A binder for this site has to cover a surface where histidines, serines and charged side chains lie among aromatic rings and small hydrophobic patches, much of it on loops. Polar groups that lose their water need new partners, and nonpolar ones need a close fit. The target is a bacterial EndoU nuclease domain-containing protein from Bacillota, possibly just one domain of it, and the binder is a helical minibinder of 63 residues.

Target sequence: MLGGALDLTGAGGAKLDKTLMKELAESGVKYNADDVVMITKTVDGKLLWLEKGNASSGLKHIVDGHAVHFADKGITDIPSLLNKVLNTTPIKTGSSAKGLYADYLINGIKYRVAYGTNGYIVSFYPID

Starting binder: QPIEELSFDELYLALGEAVAEAMSGKPPSKRAIRTIKLFVKRYPDGWEMYLRNNPGVDVDVNQ

Co-folded model of the target and the binder:
Amino acid sequence: MLGGALDLTGAGGAKLDKTLMKELAESGVKYNADDVVMITKTVDGKLLWLEKGNASSGLKHIVDGHAVHFADKGITDIPSLLNKVLNTTPIKTGSSAKGLYADYLINGIKYRVAYGTNGYIVSFYPID
Amino acid sequence: QPIEELSFDELYLALGEAVAEAMSGKPPSKRAIRTIKLFVKRYPDGWEMYLRNNPGVDVDVNQ
Repeated sequence: MLGGALDLTGAGGAKLDKTLMKELAESGVKYNADDVVMITKTVDGKLLWLEKGNASSGLKHIVDGHAVHFADKGITDIPSLLNKVLNTTPIKTGSSAKGLYADYLINGIKYRVAYGTNGYIVSFYPID
Repeated sequence: QPIEELSFDELYLALGEAVAEAMSGKPPSKRAIRTIKLFVKRYPDGWEMYLRNNPGVDVDVNQ
């Protein structure tokens, strides 16, 4: 594999659902459509999306801060795992009015997803 | 653990709690004020994204 332990197109898990992309486009939230690498709805019906991002948020932030933590658990396709995680029922949700997160348990591993109230995925990482 | 030692991801969650406190209608704690000010200073691009991604946040970081 040439130079890409992580595929920013989400080839392992995130074919961009055209219906969801249209829903995002019509929602009025600010986002960078060309940078979307994963989009899904949670089991509660909330639209969440992951962008290529920057040092502070999105896929680049996740990789820069946590790629080794995912690799230690045998995971190299972070957007694919994130899509799978978000389609399960969380074990915990954060109730801060302006900082949302949800925790998930998948195959014995706990994960945290942090996101904005508009559905932008800020970060994703294993916890414990 | 001092807030100055928190990673971005840890400080981000603390920020959410601090913002909620600041928007509660009661005077925010010194720690909440310090948390918001620290995040804004360290991660000004992250603060701009936070405001974009959390519409309706209205906090005075100059308290």

Every structure and outcome here is computed, and none has been confirmed by experiment. Each round alters the working design, meaning the best one so far, and is compared with it.

## Round 1: Tyr12

Binder Tyr12, on helix 1, rests against target Ala114 and Val122. Is predicted binding increased, decreased or unchanged by Y12M?

Decreased, and sharply. The variant has no reliable binding pose, so the starting binder stays. A flexible methionine probably cannot cover these small hydrophobic side chains as a broad ring does.

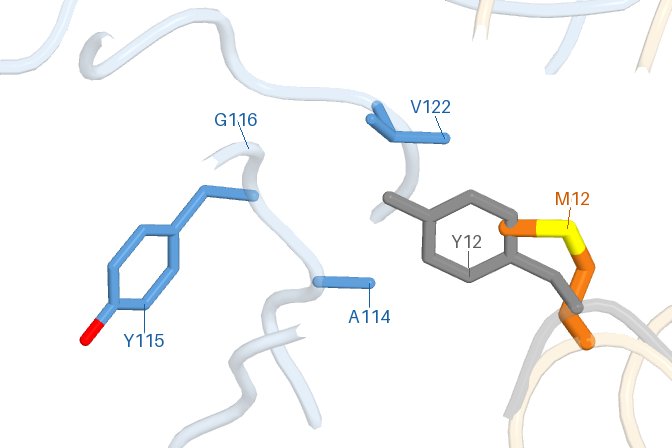
Y12M beside target Ala114, Tyr115, Gly116 and Val122, with the old side chain gray, the new one orange and target residues blue. Each close-up shows one of several predicted models, with close polar atoms joined by dashes; some don't hold up in repeat predictions, and the text doesn't count them.

## Round 2: Leu13

Next along the helix, binder Leu13 packs against target Tyr101 and Arg112. Is L13E favourable or unfavourable?

Strongly unfavourable in the prediction, with no dependable pose, and it is dropped. Glutamate could in principle pair with arginine, but this spot seems to need nonpolar packing.

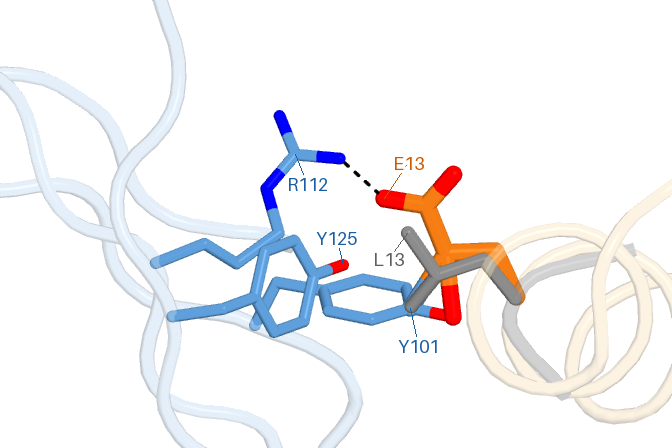
L13E near target Tyr101, Arg112 and Tyr125.

## Round 3: Ala20

Binder Ala20, on helix 1, only grazes target Ala97. True or false: would A20D boost affinity?

True, predicted affinity goes up, and A20D joins the working design. Asp20 lies against the target loop from Ser96 to Lys98, hydrogen bonding to Ser96 and to the backbone of Ala97 and Lys98. A short carboxylate is a good acceptor for a loop's hydroxyl and amide groups, which likely explains the gain.

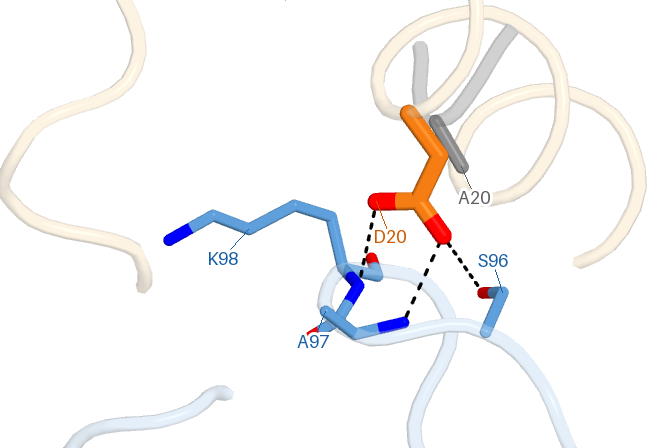
A20D with target Ser96, Ala97 and Lys98.

## Round 4: Pro55

In the binder loop after helix 3, Pro55 brushes target Lys98, Thr117 and Asn118. Does the P55Y variant bind more tightly than the working design?

No, far less tightly by prediction, so proline stays. Tyr55 packs on target Lys98, binder Phe8 reaches target Val122, and binder Asp58 forms a salt bridge with target Lys30. However, binder Val19 and Tyr50 lose, respectively, their packing and hydrogen bond with Lys98, and binder Arg52 loses its salt bridge to target Glu51. Trading a rigid proline for a bulky ring may unsettle the loop and its neighbours.

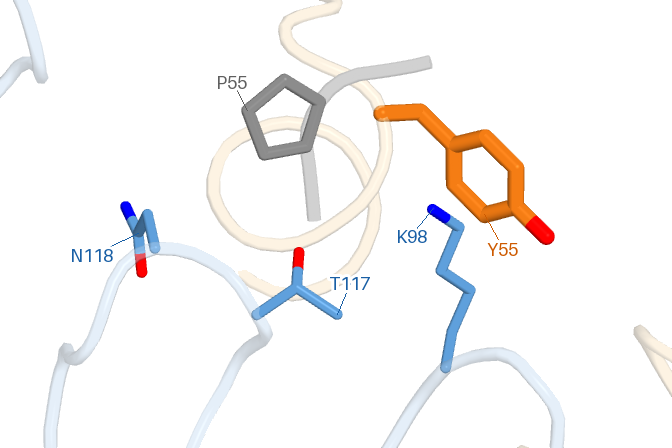
P55Y with target Lys98, Thr117 and Asn118.

## Round 5: Asn54

In the same loop, binder Asn54 hydrogen bonds to the backbone of target Thr117. Would N54T make binding weaker or stronger?

Stronger, the prediction says, and N54T is carried forward. Thr54 gives up that bond and packs on target Lys98. Its compact, branched side chain may fit well against the lysine's hydrocarbon stem.

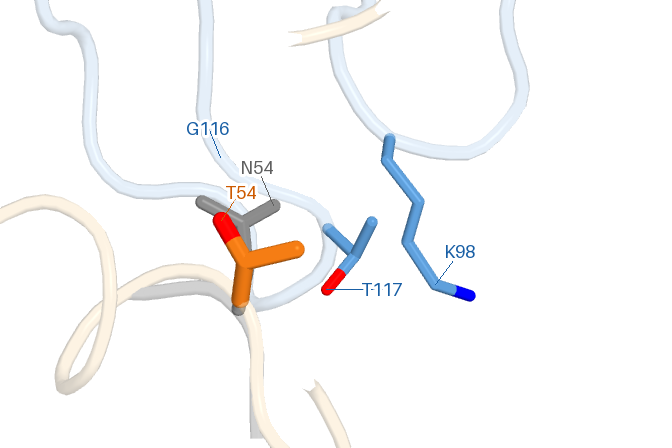
N54T with target Lys98, Gly116 and Thr117.

## Round 6: Phe39

Binder Phe39, on helix 2, has no lasting contact with the target. Does F39Y make the binder bind better?

No, it is predicted to bind much worse and is discarded. Tyr39 makes no lasting contact either, so the interface contacts do not explain the loss. The added hydroxyl might disturb the binder's own packing.

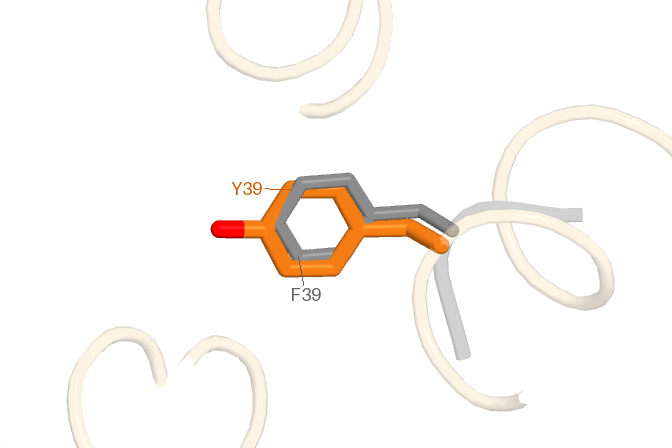
F39Y, with no target residue near enough to be drawn.

## Round 7: Thr54

Binder Thr54 now sits against target Lys98. Does T54M increase binding, decrease it or leave it unchanged?

The computed result is a large decrease, and threonine remains. Met54 reaches target Leu100, Gly116 and Thr117 instead. Meanwhile binder Asp20 loses its hold on target Ala97, and the backbone of binder Gly16 loses a hydrogen bond to target Ser96. The longer side chain may push the binder away from that loop.

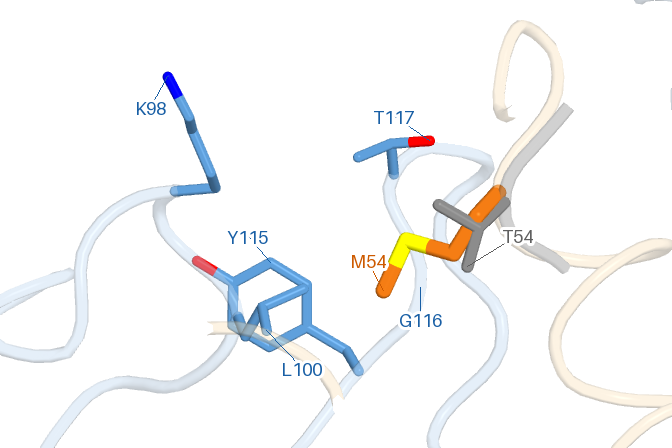
T54M among target Lys98, Leu100, Gly116 and Thr117.

## Round 8: Pro27

Binder Pro27 lies in the loop after helix 1, without steady target contact. Is P27K favourable or unfavourable?

Neither; it looks neutral in the prediction and is not adopted here. Lys27 also stays clear of the target, so its charge presumably has little to act on.

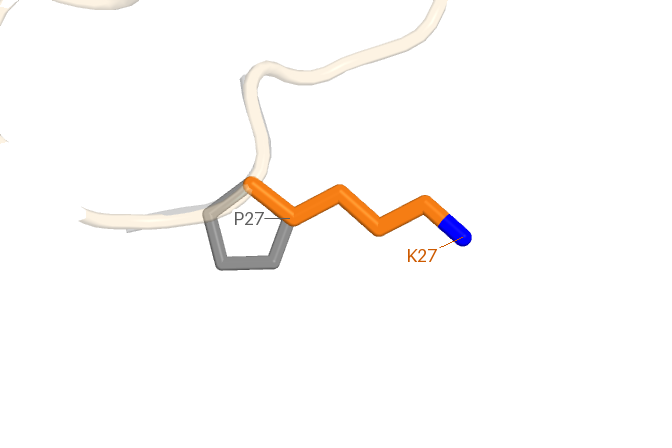
P27K, with no target residue within drawing range.

## Round 9: Asp45

On helix 3, binder Asp45 just skims target Ser56. True or false: would D45H raise affinity?

False; predicted affinity stays about level, and aspartate is retained. His45 only brushes the target's Asn54 and Ser56, probably too lightly to matter.

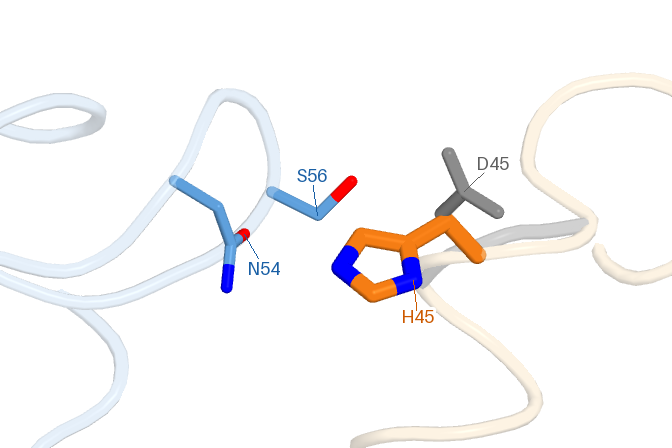
D45H near target Asn54 and Ser56.

## Round 10: Phe8, Gly16 and Tyr50

On binder helix 1, Phe8 packs against target Ser56 and His61, and the Gly16 backbone hydrogen bonds to target Ser96. On helix 3, Tyr50 leans on target Lys98 and bonds to its backbone. Does F8E/G16D/Y50D bind more tightly than the working design?

No, it is expected to bind far less tightly. No credible pose emerges, and all three replacements are dropped. Burying several new carboxylates while removing aromatic packing could be costly, but the blame cannot be assigned to any one of them.

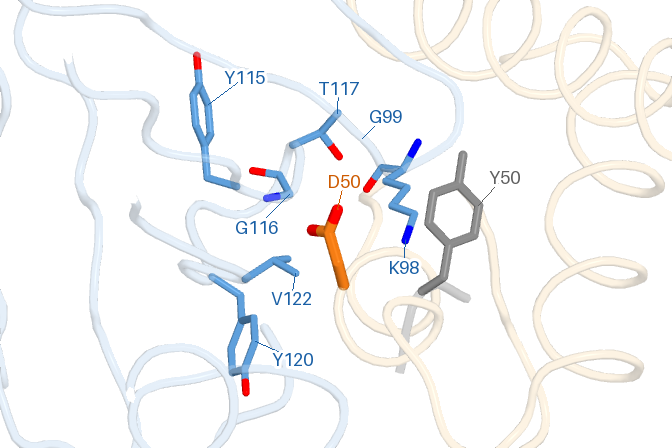
Y50D with target Lys98, Gly99, Tyr115, Thr117, Tyr120 and Val122.

## Round 11: Asp20

Binder Asp20 hydrogen bonds along the target's Ser96 to Lys98 loop. Would D20I bind more weakly or more strongly?

Much more weakly, by prediction, so Asp20 stays. Ile20 still packs on target Ser96 and Lys98, but its side chain cannot hydrogen bond, which is the likely cost. Binder Arg52 gains contact with target Tyr120, while binder Gly16 loses its bond to Ser96 and binder Val57 leaves Lys98.

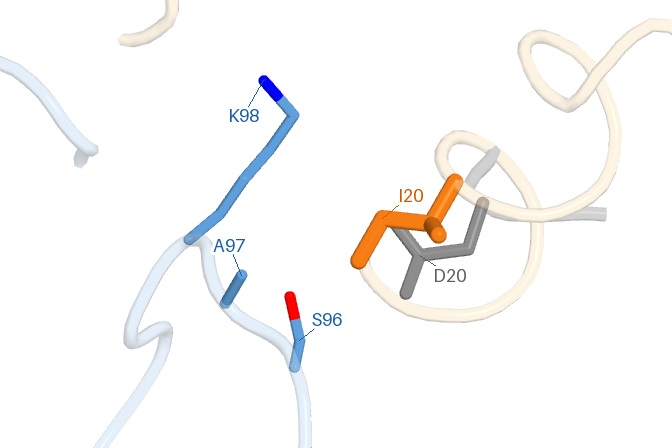
D20I with target Ser96, Ala97 and Lys98.

## Round 12: Gly46

The backbone of binder Gly46, on helix 3, hydrogen bonds to target Ser56. Does G46Y improve binding?

No, modelled binding is far worse, with no trustworthy pose, and glycine is kept. The helix probably passes too close to the target here to admit a large ring.

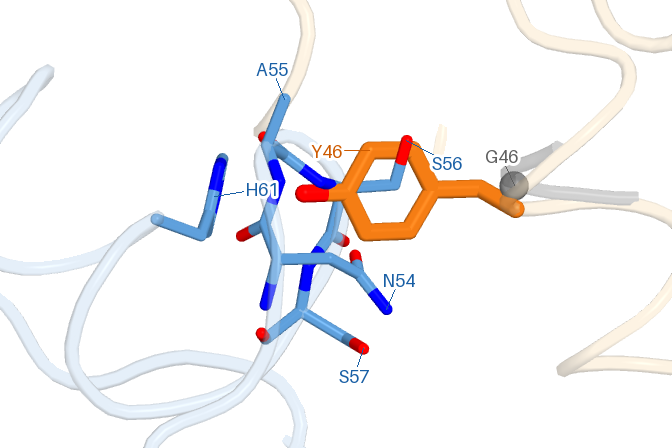
G46Y laid onto the earlier design's pose, near target Ala55, Ser56, Ser57 and His61.

## Round 13: Asp20

Binder Asp20 still grips target Ser96, Ala97 and Lys98. Is binding increased, decreased or unchanged by D20Q?

Greatly decreased in the prediction, and the replacement is set aside. Gln20 only skims target Ser95, Ser96 and Ala97, and the bond from binder Gly16 to Ser96 disappears. Polarity alone seems insufficient: aspartate's short reach, its charge or both appear to matter.

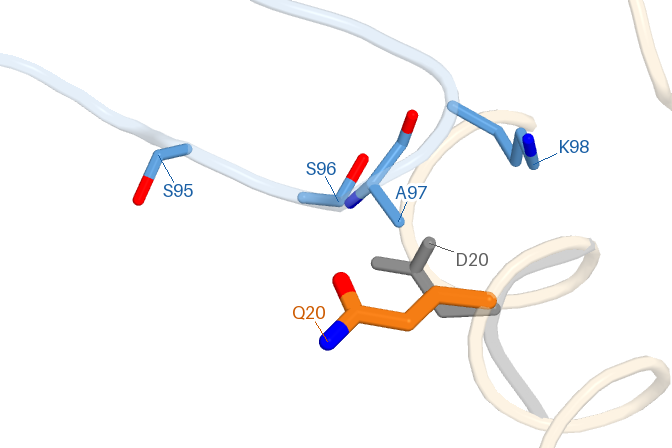
D20Q beside target Ser95, Ser96, Ala97 and Lys98.

## Round 14: Phe8, Pro27 and Tyr50

Binder Phe8 touches target Ser56 and His61, binder Pro27 has no steady partner, and binder Tyr50 packs on target Lys98 and bonds to its backbone. Is F8Q/P27K/Y50F favourable or unfavourable?

Favourable, as computed, and all three replacements enter the working design. Gln8 keeps the His61 contact, Lys27 stays off the target, and Phe50 packs on Lys98 without the hydrogen bond. Binder Arg52 gains target Tyr120, while binder Gly16 loses its bond to Ser96. Since P27K alone looks neutral, the gain probably involves position 8, position 50 or both, but their shares cannot be separated.

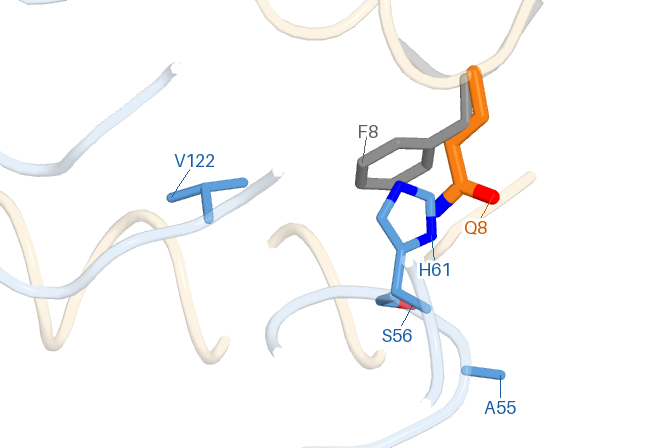
F8Q with target Ala55, Ser56, His61 and Val122.

## Round 15: Asp9

Binder Asp9, on helix 1, hydrogen bonds to target His61, His66 and Ser123 and packs on Tyr125. True or false: would D9Y boost affinity?

False; predicted affinity falls steeply, no convincing pose is found, and Asp9 stays. A bulky tyrosine probably cannot fit this polar cluster or reproduce the carboxylate's bonds.

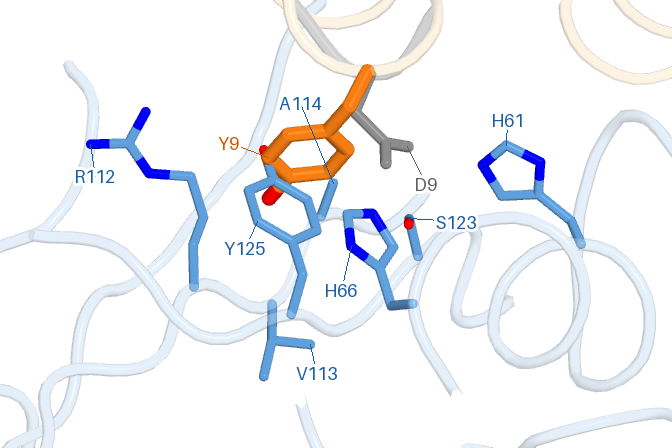
D9Y laid onto the earlier design's pose, among target His61, His66, Ser123 and Tyr125.

## Round 16: Leu13

Binder Leu13 still lies against target Tyr101 and Arg112. Does the L13A variant bind more tightly than the working design?

No, less tightly according to the prediction, so leucine is kept. Ala13 touches Tyr101 but not Arg112. Binder Asp9, Tyr12 and Gly16 gain contacts with target His61, the Tyr115 backbone and Ser96, respectively, while binder Asp20 and Arg52 lose packing on target Lys98 and Tyr120. Alanine seems to leave space unfilled, though it is tolerated better than the charged glutamate of round 2.

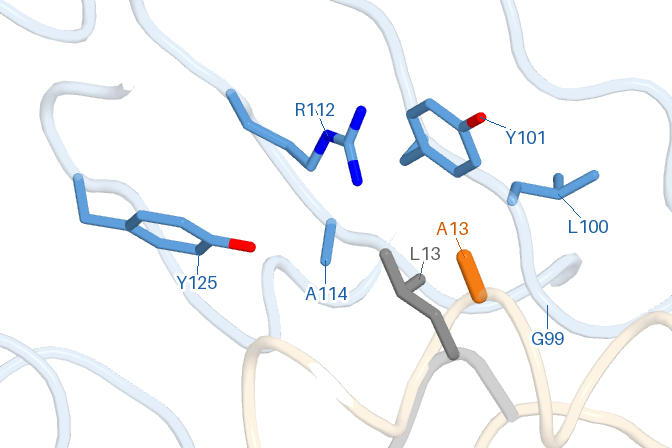
L13A with target Leu100, Tyr101, Arg112 and Tyr125.

## Round 17: Asp45

Binder Asp45 remains in glancing contact with target Ser56. Would D45E make binding weaker or stronger?

Probably neither; the predictions are roughly equal, and the working design is unchanged. Glu45 also just grazes Ser56. As with histidine, this peripheral position appears to contribute little.

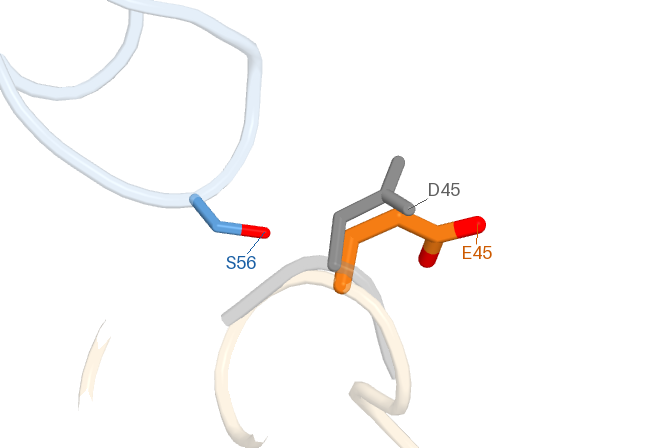
D45E near target Ser56.

## What this target asks of a binder

The best design overall comes from round 14 and carries F8Q/A20D/P27K/Y50F/N54T. It has a confidently modelled interface and is predicted to bind far better than the starting binder.

Final binder: QPIEELSQDELYLALGEAVDEAMSGKKPSKRAIRTIKLFVKRYPDGWEMFLRNTPGVDVDVNQ

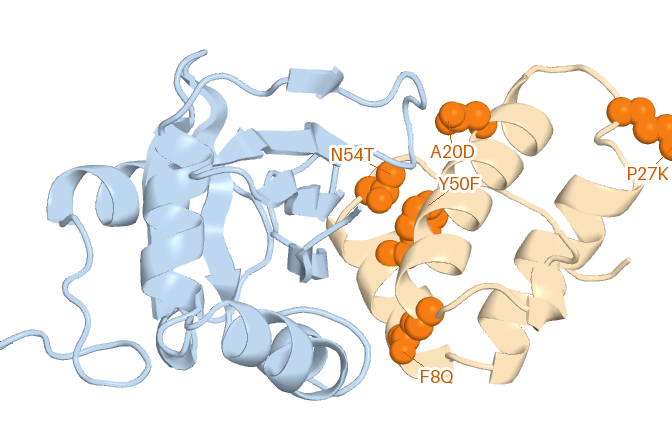
The final complex, with the target pale blue, the binder pale orange and side chains that differ from the start shown as orange spheres.

On binder helix 1, the predictions favor short carboxylates at position 9, facing target His61, His66 and Ser123, and at position 20, facing the Ser96 to Lys98 loop. Between them, they favor an aromatic ring at 12 over target Ala114 and Val122, and a full-sized hydrophobic side chain at 13 against target Tyr101 and Arg112.

Target Lys98 is surrounded by binder Val19, Asp20, Phe50, Thr54 and Val57, with compact threonine preferred at 54. Gln8 and Phe50 are supported only in combination. Binder Met49, Arg52 and Asn53 cover target Tyr120, with Arg52 also pairing with target Glu51 and Asn53 bonding to target Thr117 and Asn118, though none of these three is varied.

The predictions argue against large side chains at binder positions 9, 46, 54 and 55, a negative charge at 13, and the acidic combination at 8, 16 and 50. Positions 27 and 45 tolerate the replacements tried, but Phe39 is best left alone even though it makes no steady contact with the target.